Side-chain swaps in a nanobody designed against a tetratricopeptide repeat protein

Target, a TPR_2 repeat protein from Nostocales, or possibly one domain of it: MIKYEQGDKETAIKQWQKAMKIDNKSAEPILALAVALYTKGEQQQAYQLAETALKLDKNFADTNFLKKNLWGDKIIADTQKLLSTPKMKTLLSQLR

Starting nanobody: EVQLVESGGGLVQAGGSLRLSCVASGIDFGDNIMAWYRQPPGNERDWVATIIGGLPFYADSVKGRFTVSRDNAKNTLYLQMNSLEPEDTATYYCWDNDTDIWGQGTLVTVSS

In silico complex, binder last:
């Protein structure tokens, strides 16, 4: 999270890759990667990663949950941008 | 020397199948993010599939038809392409995130 808040997305991505190497069924690093890829213009990758993460733990779609898990302001704002897209709104409505 | 070499492209009829290979050398091949992209003639390079920590991810246009996998013992990334359509015609590229290196590509032509 710290590297992302500082604008160093590439270092943040590598840190989340390491987390997925240890446990590829944790929603947190998968959603973080989705958000980072979205801000880099990789929208289709971002949607697929976000869908996978939210199927693992839908609580990560909740801003208060993200704050409780110590997500920084920049990544939370970027997460809200991703989840507000028409594609993600449709996906979220279907997770119930 | 760091190198990615794609192979397995060719001419195939619609409905057919091909398997692409990407052999990596000079990199620490393991759980790094690797991806397949494709560039249709006269168009921009498009994302096809990504593998991260053993989890595959696919573009909507190929989901259910293409399978990405890897064999760490052979330093090889694979793309199995089934039910090919003429719109799958493109040069297919292998990409490694850690090194930001691309292969030279392998051409896939799908005829109707």
């Amino acid at each position: 999270m710290i590297k992302y808040e500082q604008g160093d997305k590439e270092t943040a991505i590598k840190q989340w890759q390491k987390a997925m190497k240890i446990d590829n069924k944790s929603a947190e690093p998968i959603l973080a990667l989705a958000v980072a890829l979205y801000t880099k213009g990789e929208q289709q990758q971002a949607y697929q990663l976000a869908e996978t993460a939210l199927k693992l733990d839908k609580n990560f779609a909740d801003t208060n949950f993200l704050k409780k898990n110590l997500w920084g302001d920049k990544i939370i704002a970027d997460t809200q941008k991703l989840l507000s897209t028409p594609k993600m709104k449709t996906l979220l409505s279907q997770l119930r | 020397e760091v190198q990615l070499v794609e192979s397995g492209g060719g001419l195939v009829q619609a409905g057919g199948s091909l398997r692409l290979s990407c052999v990596a050398s000079g990199i620490d091949f393991g759980d790094n993010i690797m991806a397949w992209y494709r560039q249709p003639p006269g168009n921009e390079r498009d994302w096809v599939a990504t593998i991260i920590g053993g989890l595959p991810f696919y573009a909507d246009s190929v989901k259910g038809r293409f399978t990405v996998s890897r064999d760490n013992a052979k330093n090889t990334l694979y793309l199995q392409m089934n039910s090919l359509e003429p719109e799958d015609t493109a040069t297919y590229y292998c990409w490694d995130n850690d090194t930001d290196i691309w292969g030279q590509g392998t051409l896939v032509t799908v005829s109707s």

The site is mostly helical, spanning target residues E10 to K21 and I30 to T52, with N24 and E42 in loops. Initially, the nanobody's CDR1 and CDR3 meet target Q17, CDR2 reaches from M20 and N24 to L49 and T52, and the framework lies against Q44, Q45 and Q48. Nanobody numbering is sequential along the chain. All structures, and all judgments of whether binding rises, falls or holds, are computed rather than measured. Each step applies one or more swaps to the nanobody and is compared with the working design, the best so far.

I33->Q, in CDR1, is predicted to have no real effect on binding. Isoleucine rests against target Q17; glutamine keeps that contact and adds hydrogen bonds to target Q17 and Q45. These may only repay the cost of taking an amide out of water.

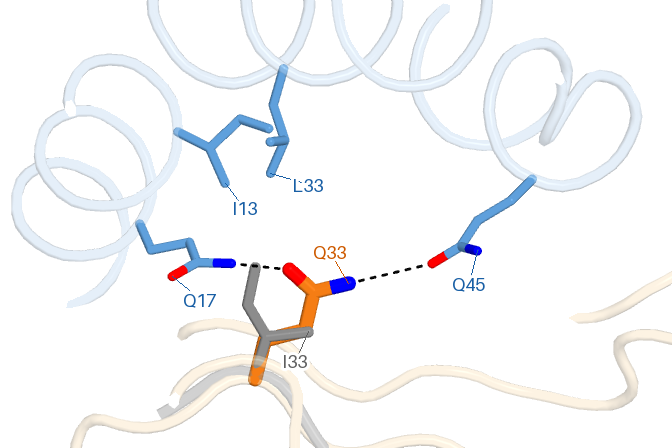
I33->Q near target I13, Q17, L33 and Q45, with the old side chain gray, the new one orange and target residues blue. Each close-up shows one of several predicted models, with close polar atoms joined by dashes; the text goes by what most predictions agree on, which may be fewer bonds.

The Y58->F variant shows essentially unchanged predicted binding. Either ring at this CDR2 position only grazes target Q48, so the hydroxyl appears dispensable.

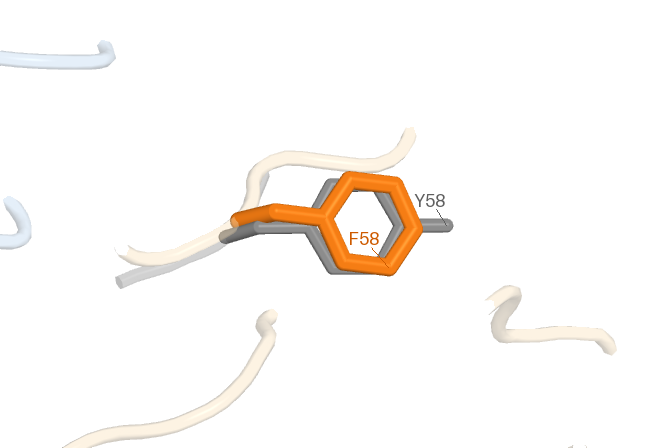
Y58->F, with no target residue close enough to be drawn.

With I33->V included, the binder is expected to underperform the working design. Valine still touches target Q17, and framework K63 gains a salt bridge to target E51. The contacts do not explain the loss, though the shorter side chain may fill the space less well.

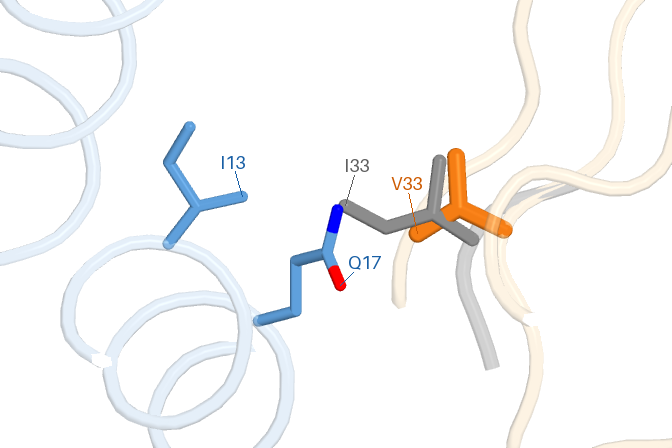
I33->V near target I13 and Q17.

Together, N32->G, L55->S and N97->D are predicted to weaken binding greatly. Beforehand, N32 skims target Q17, L55 lies against target N24, and N97 in CDR3 hydrogen-bonds to Q17. The variant cannot be placed reliably on the target, and no single swap can be blamed.

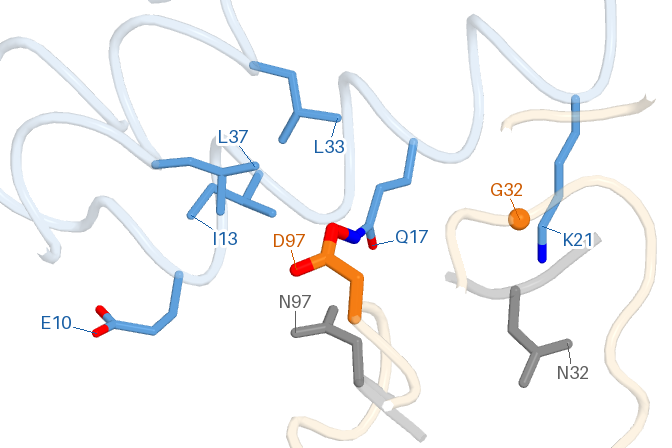
N97->D and N32->G near target E10, I13, Q17, K21, L33 and L37.

The variant with I52->S, Y58->M and D98->N shows far poorer predicted binding. Its position on the target is uncertain. Replacing the CDR2 isoleucine that covers target M20 with a small polar residue is one possible cause, but the hydrogen bond from D98 to target Q17 may also be disturbed.

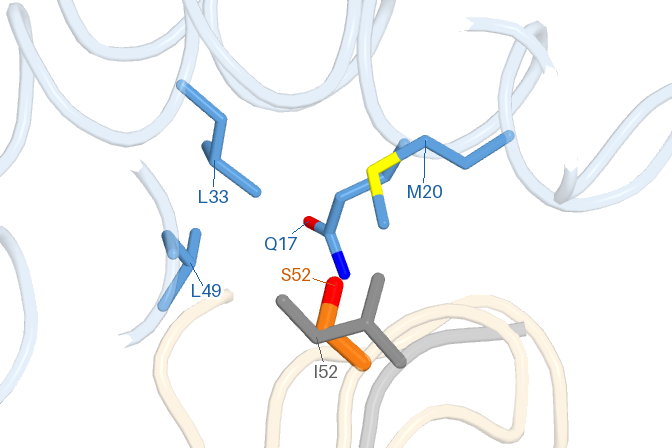
I52->S near target Q17, M20, L33 and L49.

Carrying I33->V, I52->V and G53->Y, the binder is expected to fall behind the working design. No dependable model of the complex emerges. I33->V is already unfavorable alone, and tyrosine adds bulk where the G53 backbone bonds to target N24, but their shares are unresolved.

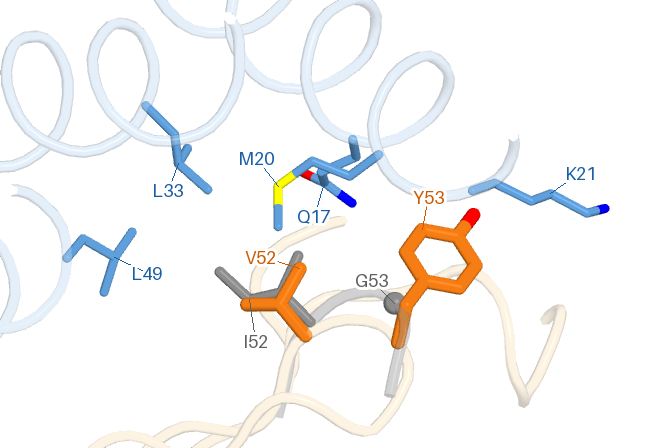
G53->Y and I52->V near target Q17, M20, K21, L33 and L49.

Combining I52->N, L55->V and D98->K is predicted to weaken binding sharply. The original residues touch target M20, N24 and Q17, respectively, while the new contacts cannot be assigned with confidence. A polar group beside M20 and a charge reversal on a lysine-rich helix are both plausible liabilities.

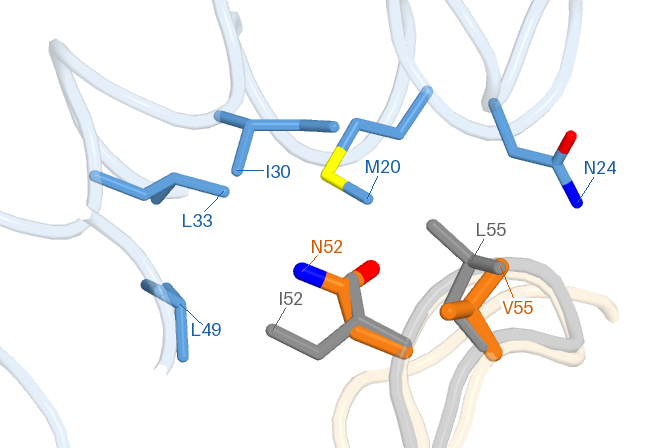
I52->N and L55->V, laid onto the earlier design's pose, near target M20, N24, I30, L33 and L49.

The single N97->D variant shows about the same predicted binding. It trades the hydrogen bond to target Q17 for a salt bridge to target K40, but sits near the like charge of target E10, which may cancel the benefit. In CDR2, L55 gains contact with target M20 while G53 loses its bond to N24. None of the swaps so far is retained.

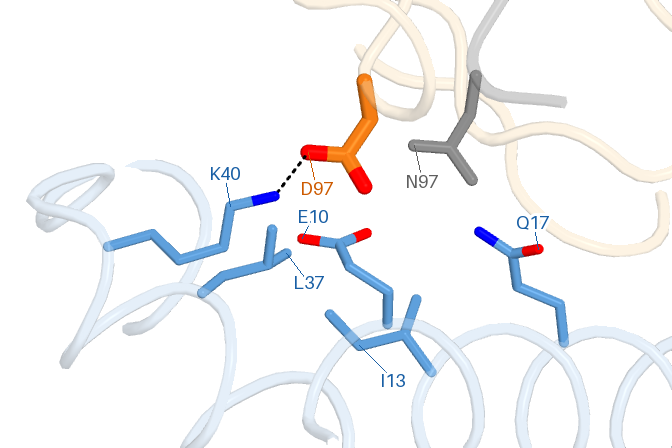
N97->D near target E10, I13, Q17, L37 and K40.

With I33->L, the binder is expected to outbind the working design. Leucine keeps the packing against target Q17 and adds a backbone hydrogen bond to it, and binder I52 now reaches Q17 too. Moving the side-chain branch away from the backbone may let CDR1 settle more closely. This variant becomes the working design.

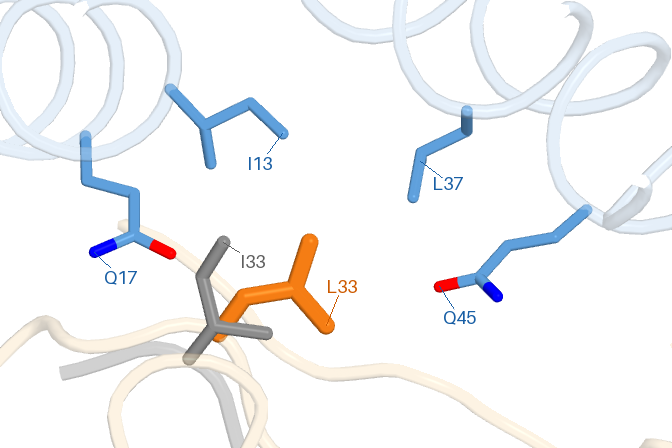
I33->L near target I13, Q17, L37 and Q45.

G30->E, in CDR1, is predicted to leave binding about level and is set aside. Glycine has no lasting contact, whereas glutamate lies against target K21 and forms a salt bridge. Such pairs often add little when water competes for both charges.

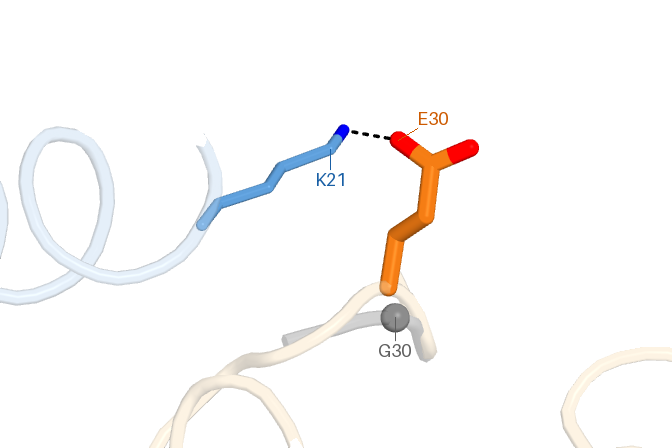
G30->E beside target K21.

The variant with L55->K, F57->V and D98->E shows much poorer predicted binding. No reliable bound arrangement is found. Before the swaps, L55 touches target N24, D98 meets K14 and Q17, and F57 spreads across Q48, L49 and T52. Valine could hardly cover the ring's footprint, although that swap is not isolated.

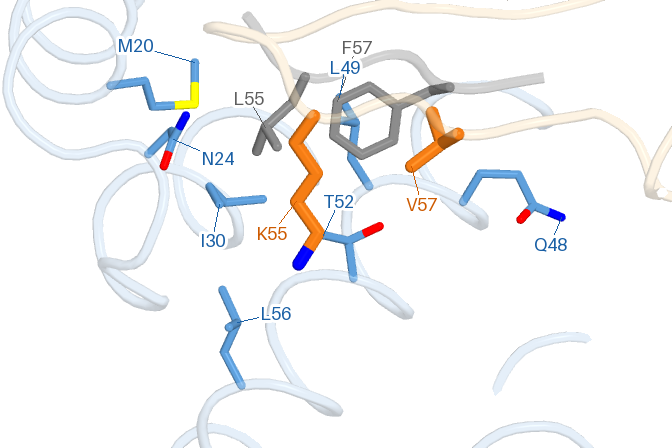
F57->V and L55->K near target M20, N24, I30, Q48, L49, T52 and L56.

With G30->E, N97->F and D98->L together, the binder is expected to surpass the working design. E30 again pairs with target K21. In CDR3, both hydrogen bonds to target Q17 give way to packing: F97 against target I13, A36, L37 and K40, and L98 against E10, I13 and K14. Binder W95 also gains contact with target L37, K40 and E42. Meanwhile, binder L33 stops packing on Q17, and framework D60 loses its links to target Q48 and K87. Since G30->E alone changes little, the gain probably comes from the CDR3 pair covering nonpolar surface. All three swaps are carried forward.

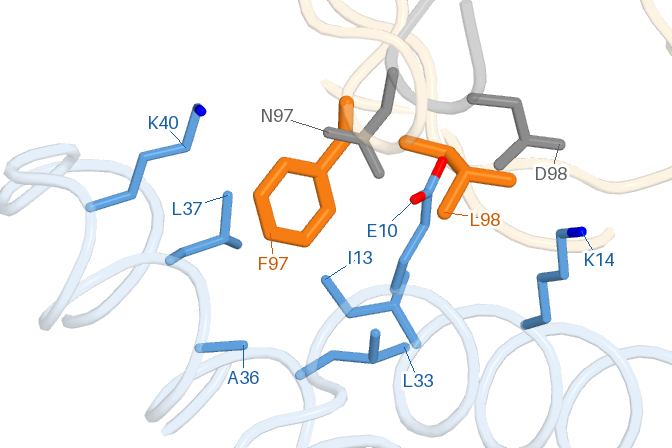
N97->F and D98->L near target E10, I13, K14, L33, A36, L37 and K40.

L33->F in the nanobody is predicted to weaken binding. The backbone bond to target Q17 survives, and the ring adds packing on target Q17, L33 and L37. Framework Y37 gains contact with target E42, but in CDR3, W95 loses E42 and D100 no longer packs on K40. The new contacts may come at the expense of that loop's fit.

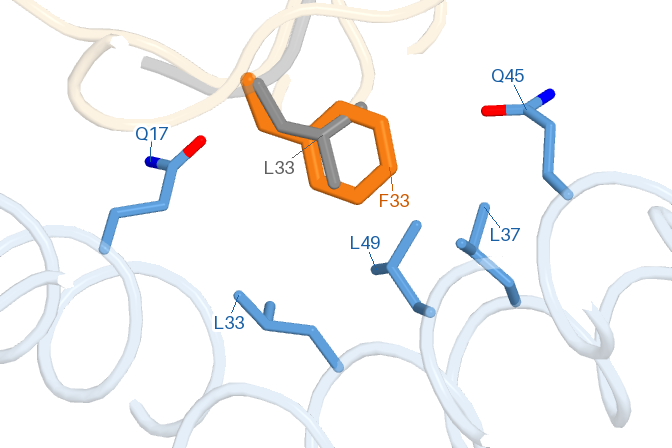
Binder L33->F near target Q17, L33, L37, Q45 and L49.

The L98->Q variant shows little change in predicted binding and is not kept. Glutamine gives up packing on target E10 and I13, still leans on K14, and hydrogen-bonds to Q17 and the backbone of E10 and K14. Polar and nonpolar contacts seem interchangeable here.

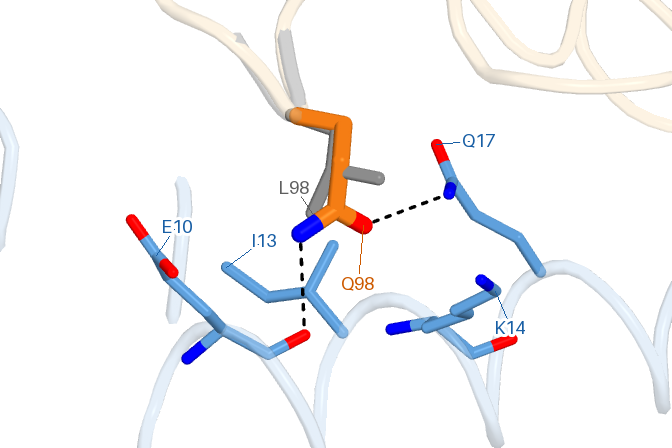
L98->Q near target E10, I13, K14 and Q17.

With I52->V, G53->N and F97->N, the binder is expected to track the working design, which stays in place. Position 52 keeps target M20 but loses target L33 and L49. N53 packs on target M20 and K21 and hydrogen-bonds to Q17 and N24, while binder L55 reaches M20. N97 exchanges the ring's broad packing for hydrogen bonds to target K40, and both W95 and D100 lose packing. Gains and losses may offset each other.

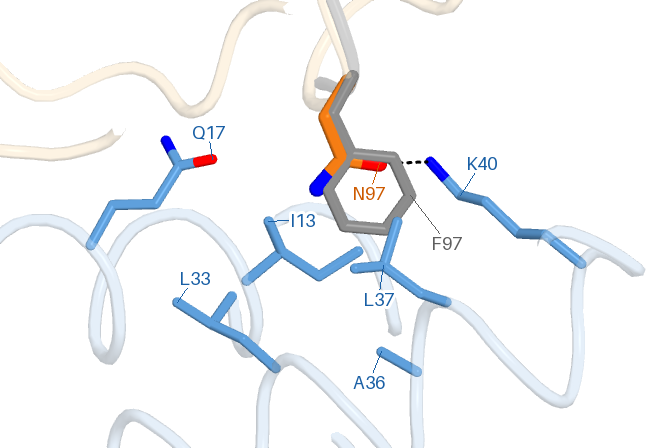
F97->N near target I13, Q17, L33, A36, L37 and K40.

L33->Y in the nanobody is predicted to make no clear difference and is not adopted. Tyrosine retains the backbone bond to target Q17, packs on Q17, L37, Q45 and L49, and hydrogen-bonds to Q45. Binder Y58 adds a backbone bond to target Q48. Unlike phenylalanine, this ring leaves the CDR3 contacts intact, and its hydroxyl may help offset its bulk.

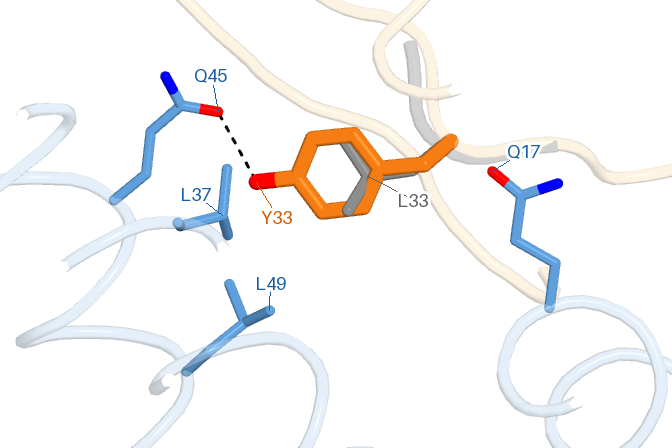
Binder L33->Y near target Q17, L37, Q45 and L49.

The single I52->V variant shows better predicted binding and becomes the working design. Valine keeps target M20 and gives up target L33 and L49, while binder L55 comes to rest on M20. The smaller residue may let CDR2 sit more comfortably, though the contacts alone do not establish this. The result suggests that G53->N and F97->N jointly cancel this benefit in the earlier combination.

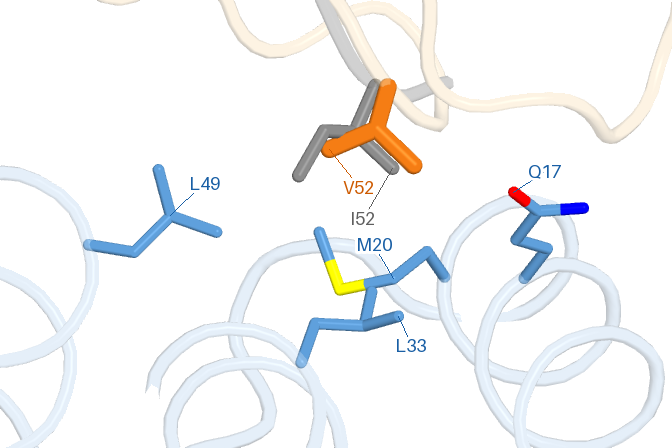
I52->V near target Q17, M20, L33 and L49.

With G53->I, the binder is expected to trail the working design. Isoleucine packs on target M20 and K21, but the backbone bond to target N24 disappears, as does the contact of binder L55 with M20. A side chain branched close to the backbone may distort this turn.

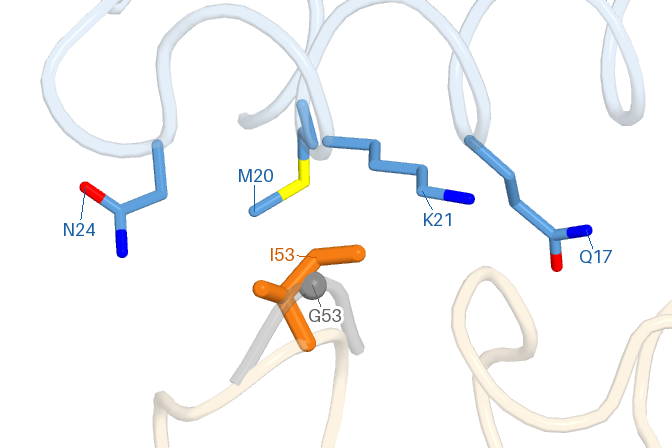
G53->I near target Q17, M20, K21 and N24.

Together, L33->F, T50->F and L98->I are predicted to weaken binding greatly. F33 keeps the backbone bond to target Q17 and reaches L37 and L49, and I98 adds Q17 to leucine's contacts. F50, in CDR2, replaces a hydrogen bond to target Q45 with packing on Q45 and L49. Binder N32 and Y58 gain hydrogen bonds, but L55 loses target M20, and W95 loses L37 and K40. Two rings meeting at L49 may crowd the interface, although only L33->F is tested alone.

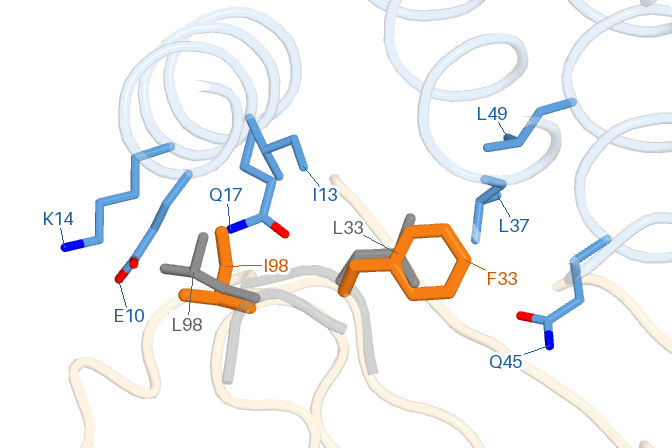
Binder L98->I and L33->F near target E10, I13, K14, Q17, L37, Q45 and L49.

The best design overall carries G30->E, I33->L, I52->V, N97->F and D98->L. Its interface is modelled with confidence, and its predicted binding far exceeds that of the start.

Final nanobody: EVQLVESGGGLVQAGGSLRLSCVASGIDFEDNLMAWYRQPPGNERDWVATIVGGLPFYADSVKGRFTVSRDNAKNTLYLQMNSLEPEDTATYYCWDFLTDIWGQGTLVTVSS

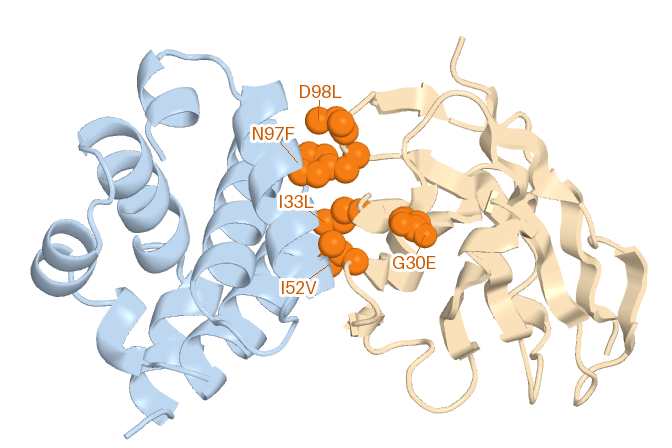
The final complex, with the target pale blue, the binder pale orange and side chains that differ from the start as orange spheres.

Against this target, the predictions favor a CDR3 that covers the surface around target I13, A36, L37 and K40 with binder W95 and F97, supported by a salt bridge from D100 to K40. Position 98 accepts leucine or glutamine. They favor leucine at binder position 33, with its backbone bonded to target Q17, and tyrosine does about as well. Around target M20 and N24, they favor a compact valine at 52, glycine at 53 and leucine at 55. Binder Y37, W47, T50 and F57 hold the target helix from Q44 to T52, with Y37 and T50 hydrogen-bonding to Q45, though none is varied alone. Acidic residues at 30 and 31 complement target K21, but the added glutamate brings no clear gain by itself. The predictions disfavor valine or phenylalanine at 33, isoleucine at 53 and, less certainly, combinations that put a polar residue at 52 or 55, a small one at 57 or a ring at 50.